Scientist: We have a nanobody against a BON domain-containing protein from Legionellales.

The target sequence is MKYIILICSIGLFLSSCQRLNSPDFFNLTPGDNVITQRVQTAFAQTPRLEKAPIDVSVEHGIVSLSGFVKTIRQSDTAESVATQVEGVKQVENNLIVRK

The starting binder is EVQLVESGGGLVQPGGSLRLSCTTSTSISTPRAMGWYRQAPGKQRELVASIASNGVAIYADSMKGRFTISRDNARNTVFLEMNNLTTEDTAVYYCNAILTNSRGLLDEYWGQGTQVTVSS

Predicted starting complex, target first:
Amino acid sequence: MKYIILICSIGLFLSSCQRLNSPDFFNLTPGDNVITQRVQTAFAQTPRLEKAPIDVSVEHGIVSLSGFVKTIRQSDTAESVATQVEGVKQVENNLIVRK
Amino acid sequence: EVQLVESGGGLVQPGGSLRLSCTTSTSISTPRAMGWYRQAPGKQRELVASIASNGVAIYADSMKGRFTISRDNARNTVFLEMNNLTTEDTAVYYCNAILTNSRGLLDEYWGQGTQVTVSS
């Protein structure tokens, strides 16, 4: 009983404490939120994508890339990096190349 | 049928180096990506490194600076060069390949794994 109260006070999640009960949080098949975080992390670690304003959206393992890059090489790099992330089933590259 | 064949594992002393290699059996298309994952006893499988056909690589943060991934697209082969090994690197290392199937979706293929043991 008292441990449950402590967990809620530590979390401070205003949307719901129920997020901690998600099976995806503890196990094997990454949820869309985990895939999103992994893609964003991978982009941040890719120098060729530095300062590119890329938006990442994930639904059911389908990664949608939108926003702007300066070169076709950056567009291809972003798609390639997203493709390497575990759990990605498809990459929809909607990036606009604008010098 | 896609088969992945790993080689290069074995026993090494702490501070030592190993080079893993993995070849896909398919010669029809170049995998979109190839990479390495590892699983130590009692732990979950984790990414080590991955590299796309265009040469773009990603690494788990803990592997940066010690491990280098590379690939030979003509031979559909990926390599992992591991330096400054510690006992924490003891694991089964699995090769991974990502190919686009006939429906345009990404399929992941895995090798059987090669044991790396770092021990005095």
């Amino acid at each position: 009983m008292k441990y449950i109260i402590l967990i809620c006070s530590i979390g401070l999640f205003l949307s719901s404490c129920q997020r901690l009960n998600s099976p995806d949080f503890f196990n094997l098949t990454p949820g869309d939120n985990v895939i999103t975080q992994r893609v964003q992390t991978a982009f941040a670690q890719t120098p060729r994508l530095e300062k590119a304003p890329i938006d990442v959206s994930v639904e059911h393992g389908i990664v949608s890339l939108s926003g702007f890059v300066k070169t076709i090489r950056q567009s291809d790099t972003a798609e390639s990096v997203a493709t390497q992330v575990e759990g990605v089933k498809q990459v929809e590259n909607n990036l606009i190349v604008r010098k | 049928e896609v088969q992945l064949v790993e080689s290069g594992g074995g026993l090494v002393q702490p501070g030592g180096s190993l080079r893993l290699s993995c070849t896909t059996s398919t010669s029809i298309s170049t995998p979109r990506a190839m990479g390495w994952y590892r699983q130590a006893p009692g732990k979950q499988r984790e990414l080590v490194a991955s590299i796309a056909s265009n040469g773009v690589a990603i690494y788990a943060d803990s592997m940066k600076g010690r491990f280098t991934i590379s690939r030979d697209n003509a031979r559909n082969t990926v390599f992992l060069e591991m330096n400054n090994l510690t006992t924490e690197d003891t694991a089964v290392y699995y090769c991974n390949a990502i190919l686009t199937n006939s429906r345009g979706l990404l399929d992941e293929y895995w090798g059987q794994g090669t044991q790396v043991t770092v021990s005095s």

With each chain numbered sequentially, how does the binder sit?

Colleague: Every structure and every binding verdict here is computed, not measured. The binder's CDR2 lies along a target helix, where S50, I51 and V56 hydrogen-bond to the target's Q84, and N54 to its S80. In CDR3, L106 rests against the target's T83, V88 and K89, pairing backbones with K89. Framework R45 forms a salt bridge with the target's E86.

Scientist: The first round makes A52->T and Y59->F in the binder's CDR2. Would that be preferred over the starting design, our baseline?

Colleague: No, the baseline is predicted to bind far better. A52 packs against the target's Q84, while Y59 only grazes its Q45, and the variant has no reliable pose. Branched threonine may crowd Q84, but the two mutations can't be separated.

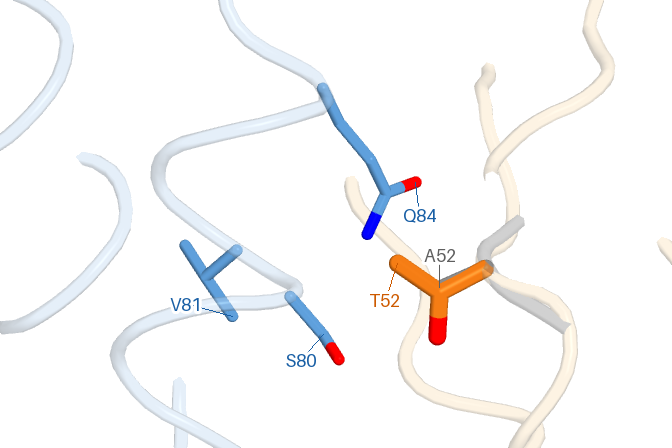
A52->T overlaid near the target's S80, V81 and Q84, with the old side chain gray, the new one orange and target residues blue. In every panel, a dashed line is a polar contact in that particular model; the text goes by what most predictions agree on, which may be fewer bonds.

Scientist: What's the verdict on Y59->V alone?

Colleague: No real change in predicted binding. Valine, like tyrosine, just brushes the target's Q45, suggesting the ring is dispensable. The pose shifts and the binder's K64 gains a hydrogen bond to the Q45 backbone, without evident benefit.

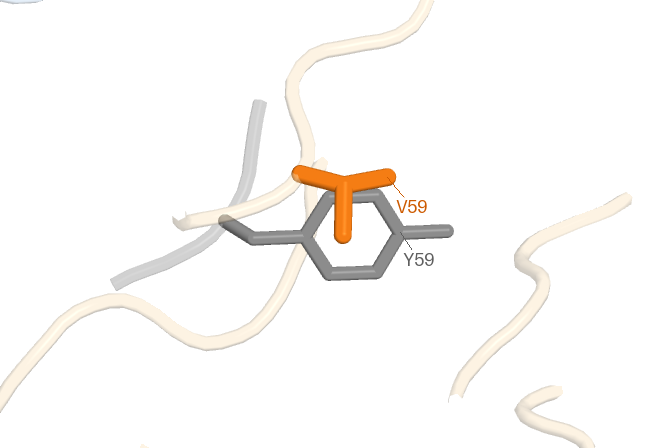
Close-up of Y59->V in the binder.

Scientist: How does N54->S in CDR2 affect the bound state?

Colleague: The model has it destabilised. Asparagine hydrogen-bonds to the target's S80, and with serine no dependable pose emerges. Serine can also form hydrogen bonds, but may be too short here.

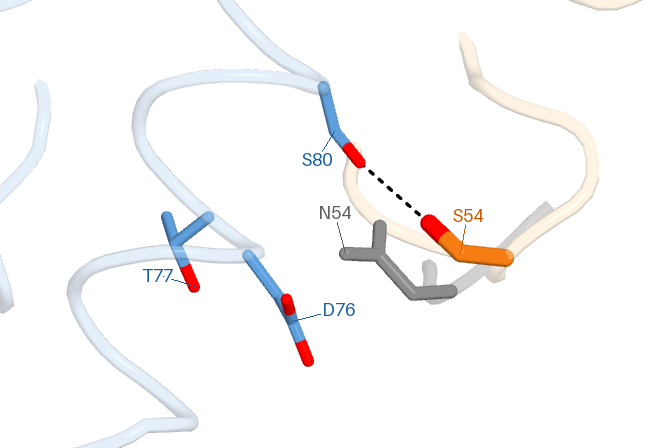
N54->S beside the target's D76, T77 and S80.

Scientist: Would I51->V in CDR2 with L106->Q in CDR3 raise or lower binding?

Colleague: Lower it sharply, by prediction, leaving no convincing pose. I51 bonds to the target's Q84 through its backbone, which valine could in principle do too. Polar glutamine may be a poor substitute for leucine against the target's T83, V88 and K89, though neither mutation is tested alone.

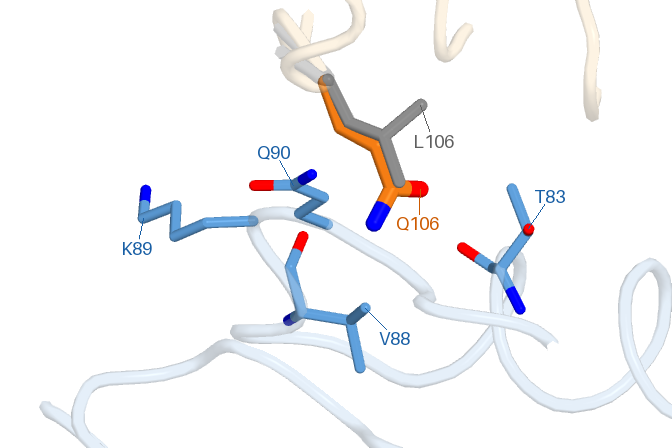
L106->Q overlaid near the target's T83, V88, K89 and Q90.

Scientist: Does S50->H in CDR2 with L106->E enhance binding?

Colleague: No, predicted binding falls a long way, and the binder's placement is uncertain. Histidine brings a bulky ring where small S50 touches and hydrogen-bonds to the target's Q84. Glutamate puts a charge where leucine makes nonpolar contact. Either could be responsible.

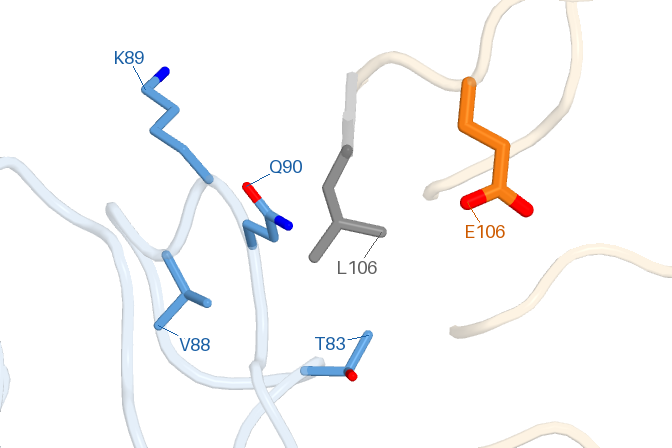
L106->E overlaid near the target's T83, V88, K89 and Q90.

Scientist: Does N54->H with L106->F improve binding?

Colleague: No, it is predicted to make it worse. Histidine keeps the bond to the target's S80, and phenylalanine keeps leucine's contacts while adding the target's Q90. However, the pose shifts and the binder's A33 loses its packing against Q84. Perhaps the larger side chains fit only by displacing the binder.

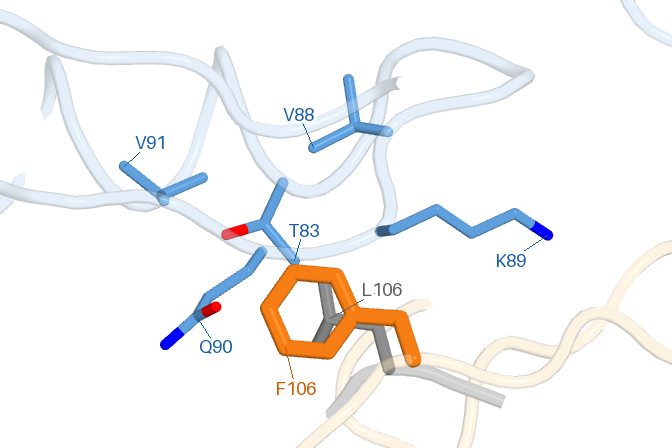
L106->F with the target's T83, V88, K89 and Q90.

Scientist: Would I58->V in CDR2 with L105->Q in CDR3 be preferred over the baseline?

Colleague: No, the predictions strongly favor the baseline and can't place this variant with confidence. I58 lies against the target's V81 and Q84, and L105 against its Q90. Both mutations reduce hydrophobic surface, a plausible cost that I can't divide between them.

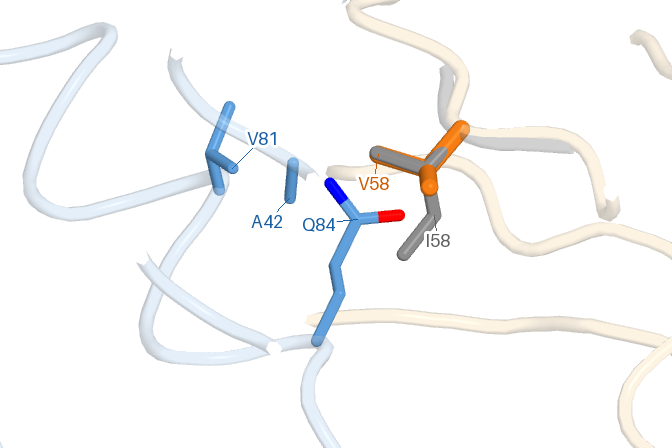
I58->V overlaid near the target's A42, V81 and Q84.

Scientist: What's the verdict on R32->K in CDR1 with I98->T in CDR3?

Colleague: Favorable: predicted binding is stronger, and this pair becomes the baseline. Lysine keeps the positive charge but touches the target's T83 more lightly than arginine, while threonine gives up isoleucine's packing against Q84. These thinner contacts don't explain the gain, and neither mutation can be credited alone.

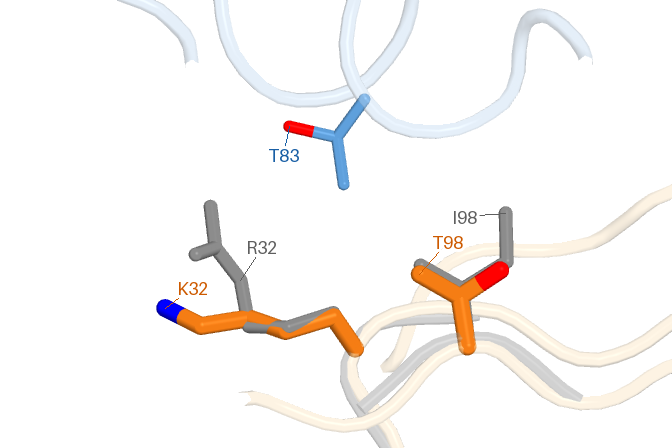
R32->K and I98->T in an overlay with the target's T83.

Scientist: What does N54->H by itself do to the bound state?

Colleague: It is predicted to destabilise it. Asparagine's hydrogen bond to the target's S80 gives way to a glancing contact. Histidine keeps that bond in the earlier pair, which also fares worse, so overall fit may matter as well as the bond.

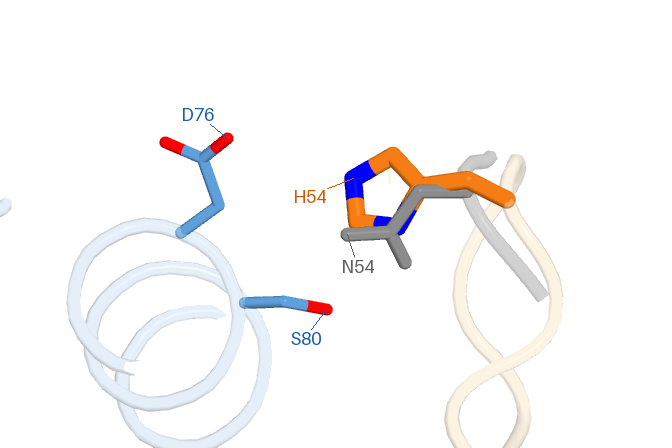
N54->H beside the target's D76 and S80.

Scientist: Would E108->W in CDR3 raise or lower binding?

Colleague: Raise it, in the model, so it joins the baseline. Glutamate hydrogen-bonds to the backbone of the target's G87 but presses against E86, another negative charge. Tryptophan packs against V85 and E86 and bonds to the V88 backbone instead. It probably helps both by removing repulsion and by laying a broad ring on this loop.

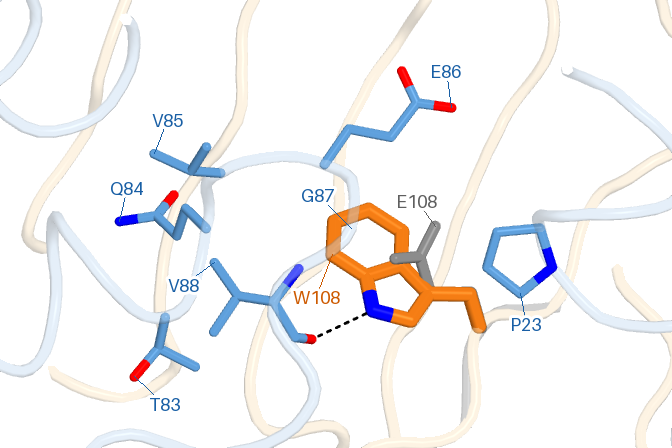
E108->W in an overlay with the target's V85, E86, G87 and V88.

Scientist: Does Y59->L with L105->F enhance binding?

Colleague: No, predicted binding is about the same, and the baseline stands. Position 59 still only skims the target's Q45. Phenylalanine extends the contact at 105 from the target's Q90 to K89, and the binder's D61 gains packing against Q45. Extra contact evidently needn't bring a net gain.

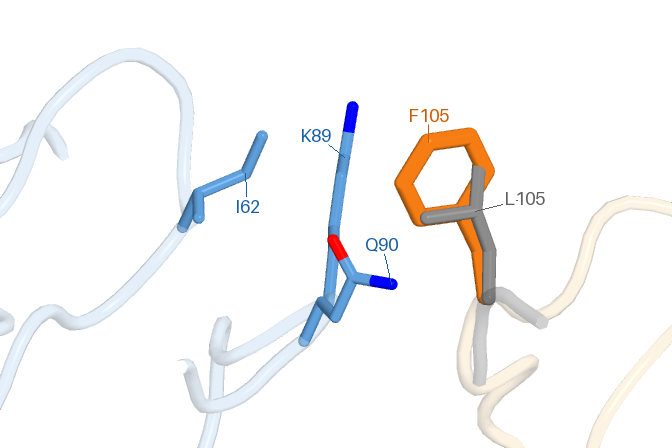
L105->F with the target's I62, K89 and Q90.

Scientist: Does K32->F with L106->D improve binding?

Colleague: No, it is predicted to be far worse, with no trustworthy pose. K32 has only slight contact with the target's T83, whereas L106 packs against T83 and K89 and pairs with the K89 backbone. Short, charged aspartate seems ill suited to that job, but the new ring at 32 could also interfere.

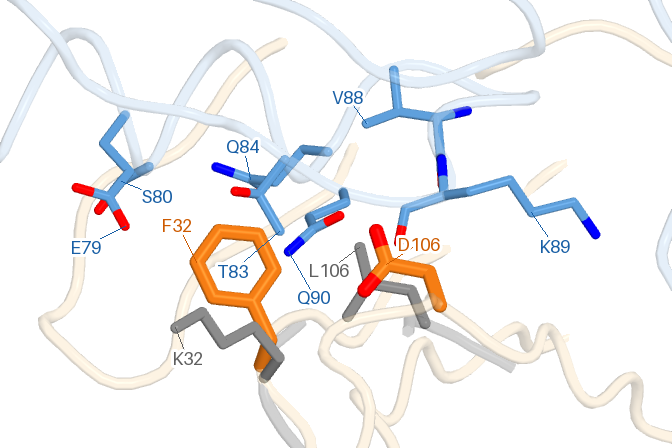
L106->D and K32->F overlaid near the target's T83, Q84, V88 and K89.

Scientist: Would S53->I in CDR2 be preferred over the baseline?

Colleague: No, neither is predicted to bind appreciably better, so serine stays. Neither side chain makes lasting contact with the target, which probably leaves the added hydrophobic bulk nothing to engage.

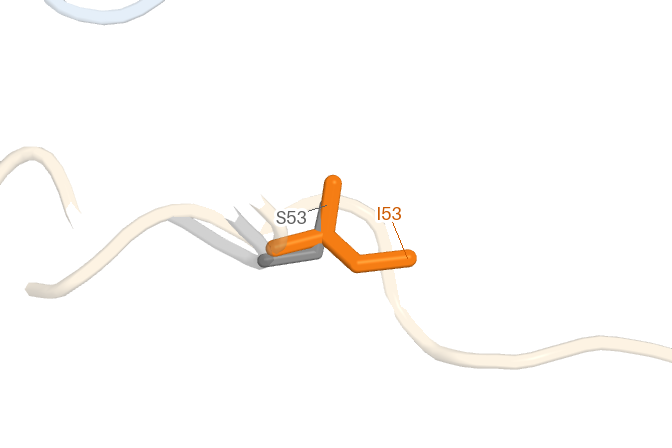
Close-up of S53->I in the binder.

Scientist: What's the verdict on N54->Q with V56->P, both in CDR2?

Colleague: Unfavorable: much weaker predicted binding. Glutamine has asparagine's amide on a longer arm, yet loses the bond to the target's S80 and finds no stable replacement. Proline keeps the backbone bond to Q84, but packs against the target's T77 and V81 instead of S80. Altered reach, a stiffer loop or both may be at fault.

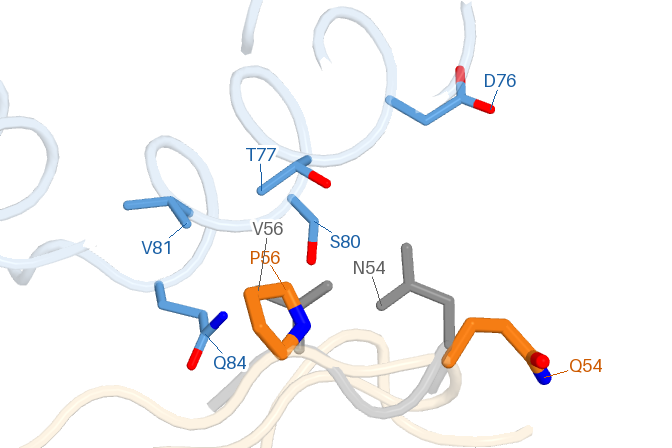
V56->P and N54->Q with the target's T77, S80, V81 and Q84.

Scientist: How do S50->M and, in CDR3, Y109->N affect the bound state?

Colleague: They destabilise it, according to the prediction. Methionine still packs against the target's Q84 but lacks serine's hydroxyl, and the hydrogen bond goes. Position 109 has no persistent target contact either way. The lost bond is a plausible cause, though an indirect effect from 109 remains possible.

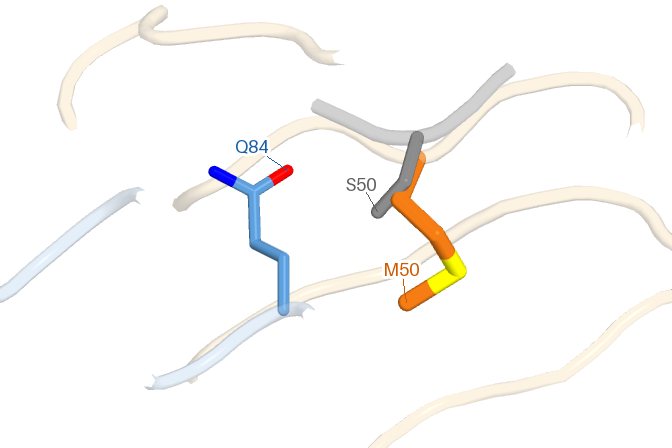
S50->M beside the target's Q84.

Scientist: Would Y59->W with G104->R in CDR3 raise or lower binding?

Colleague: Raise it, as predicted, and both enter the baseline. Before and after, position 59 only grazes the target's Q45, and 104 its K89 and Q90. The binder's K64 gains a hydrogen bond to the Q45 backbone, but that also appears with Y59->V, to no advantage. The contacts leave this gain unexplained.

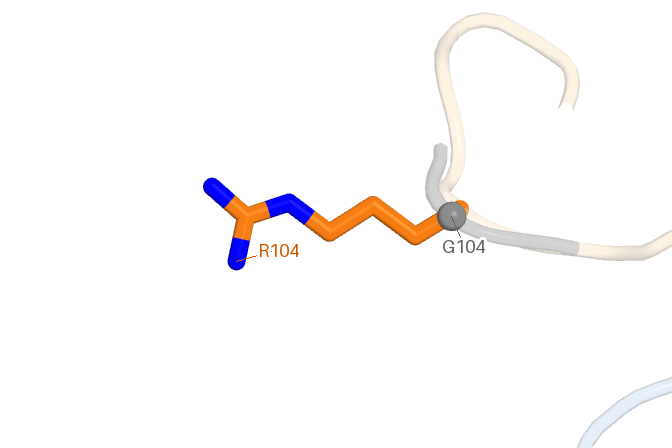
Close-up of G104->R in the binder.

Scientist: Which design is best overall?

Colleague: That last one, carrying R32->K, Y59->W, I98->T, G104->R and E108->W. It is predicted to bind far better than the start, with a confidently modelled interface.

Its sequence is EVQLVESGGGLVQPGGSLRLSCTTSTSISTPKAMGWYRQAPGKQRELVASIASNGVAIWADSMKGRFTISRDNARNTVFLEMNNLTTEDTAVYYCNATLTNSRRLLDWYWGQGTQVTVSS

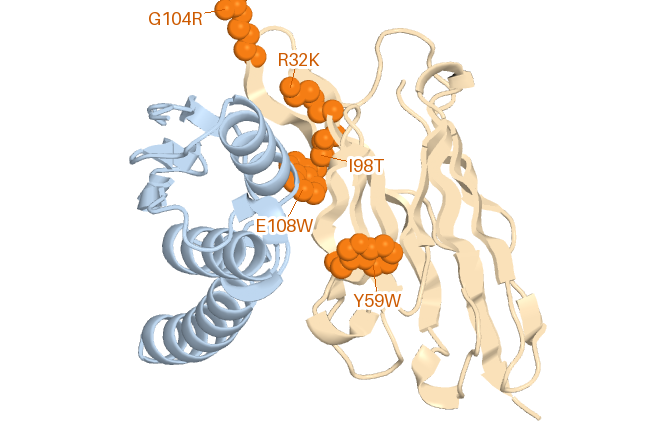
The final complex, with the target pale blue, the binder pale orange and side chains that differ from the start as orange spheres.

Scientist: So what does this target want from a binder?

Colleague: The predictions favor a close fit around the target's Q84. The binder surrounds it with small A33 and A52, a hydroxyl at S50, hydrophobic I58, and backbone hydrogen bonds from positions 51, 52 and 56. Facing the target's S80, asparagine is preferred at 54: serine and histidine each do worse alone, and glutamine does so in a pair.

Along the target's following loop, they favor leucine at 106, pairing backbones with K89, a hydrophobic residue at 105 against Q90, and tryptophan at 108 over V85 and E86. The binder's R45 keeps its salt bridge to E86. Positions 53 and 59 appear more tolerant.

They argue against negative charge beside the target's E86. Polar or charged residues at 106 and larger ones at 50 or 52 also look best avoided, although that evidence comes only from paired mutations.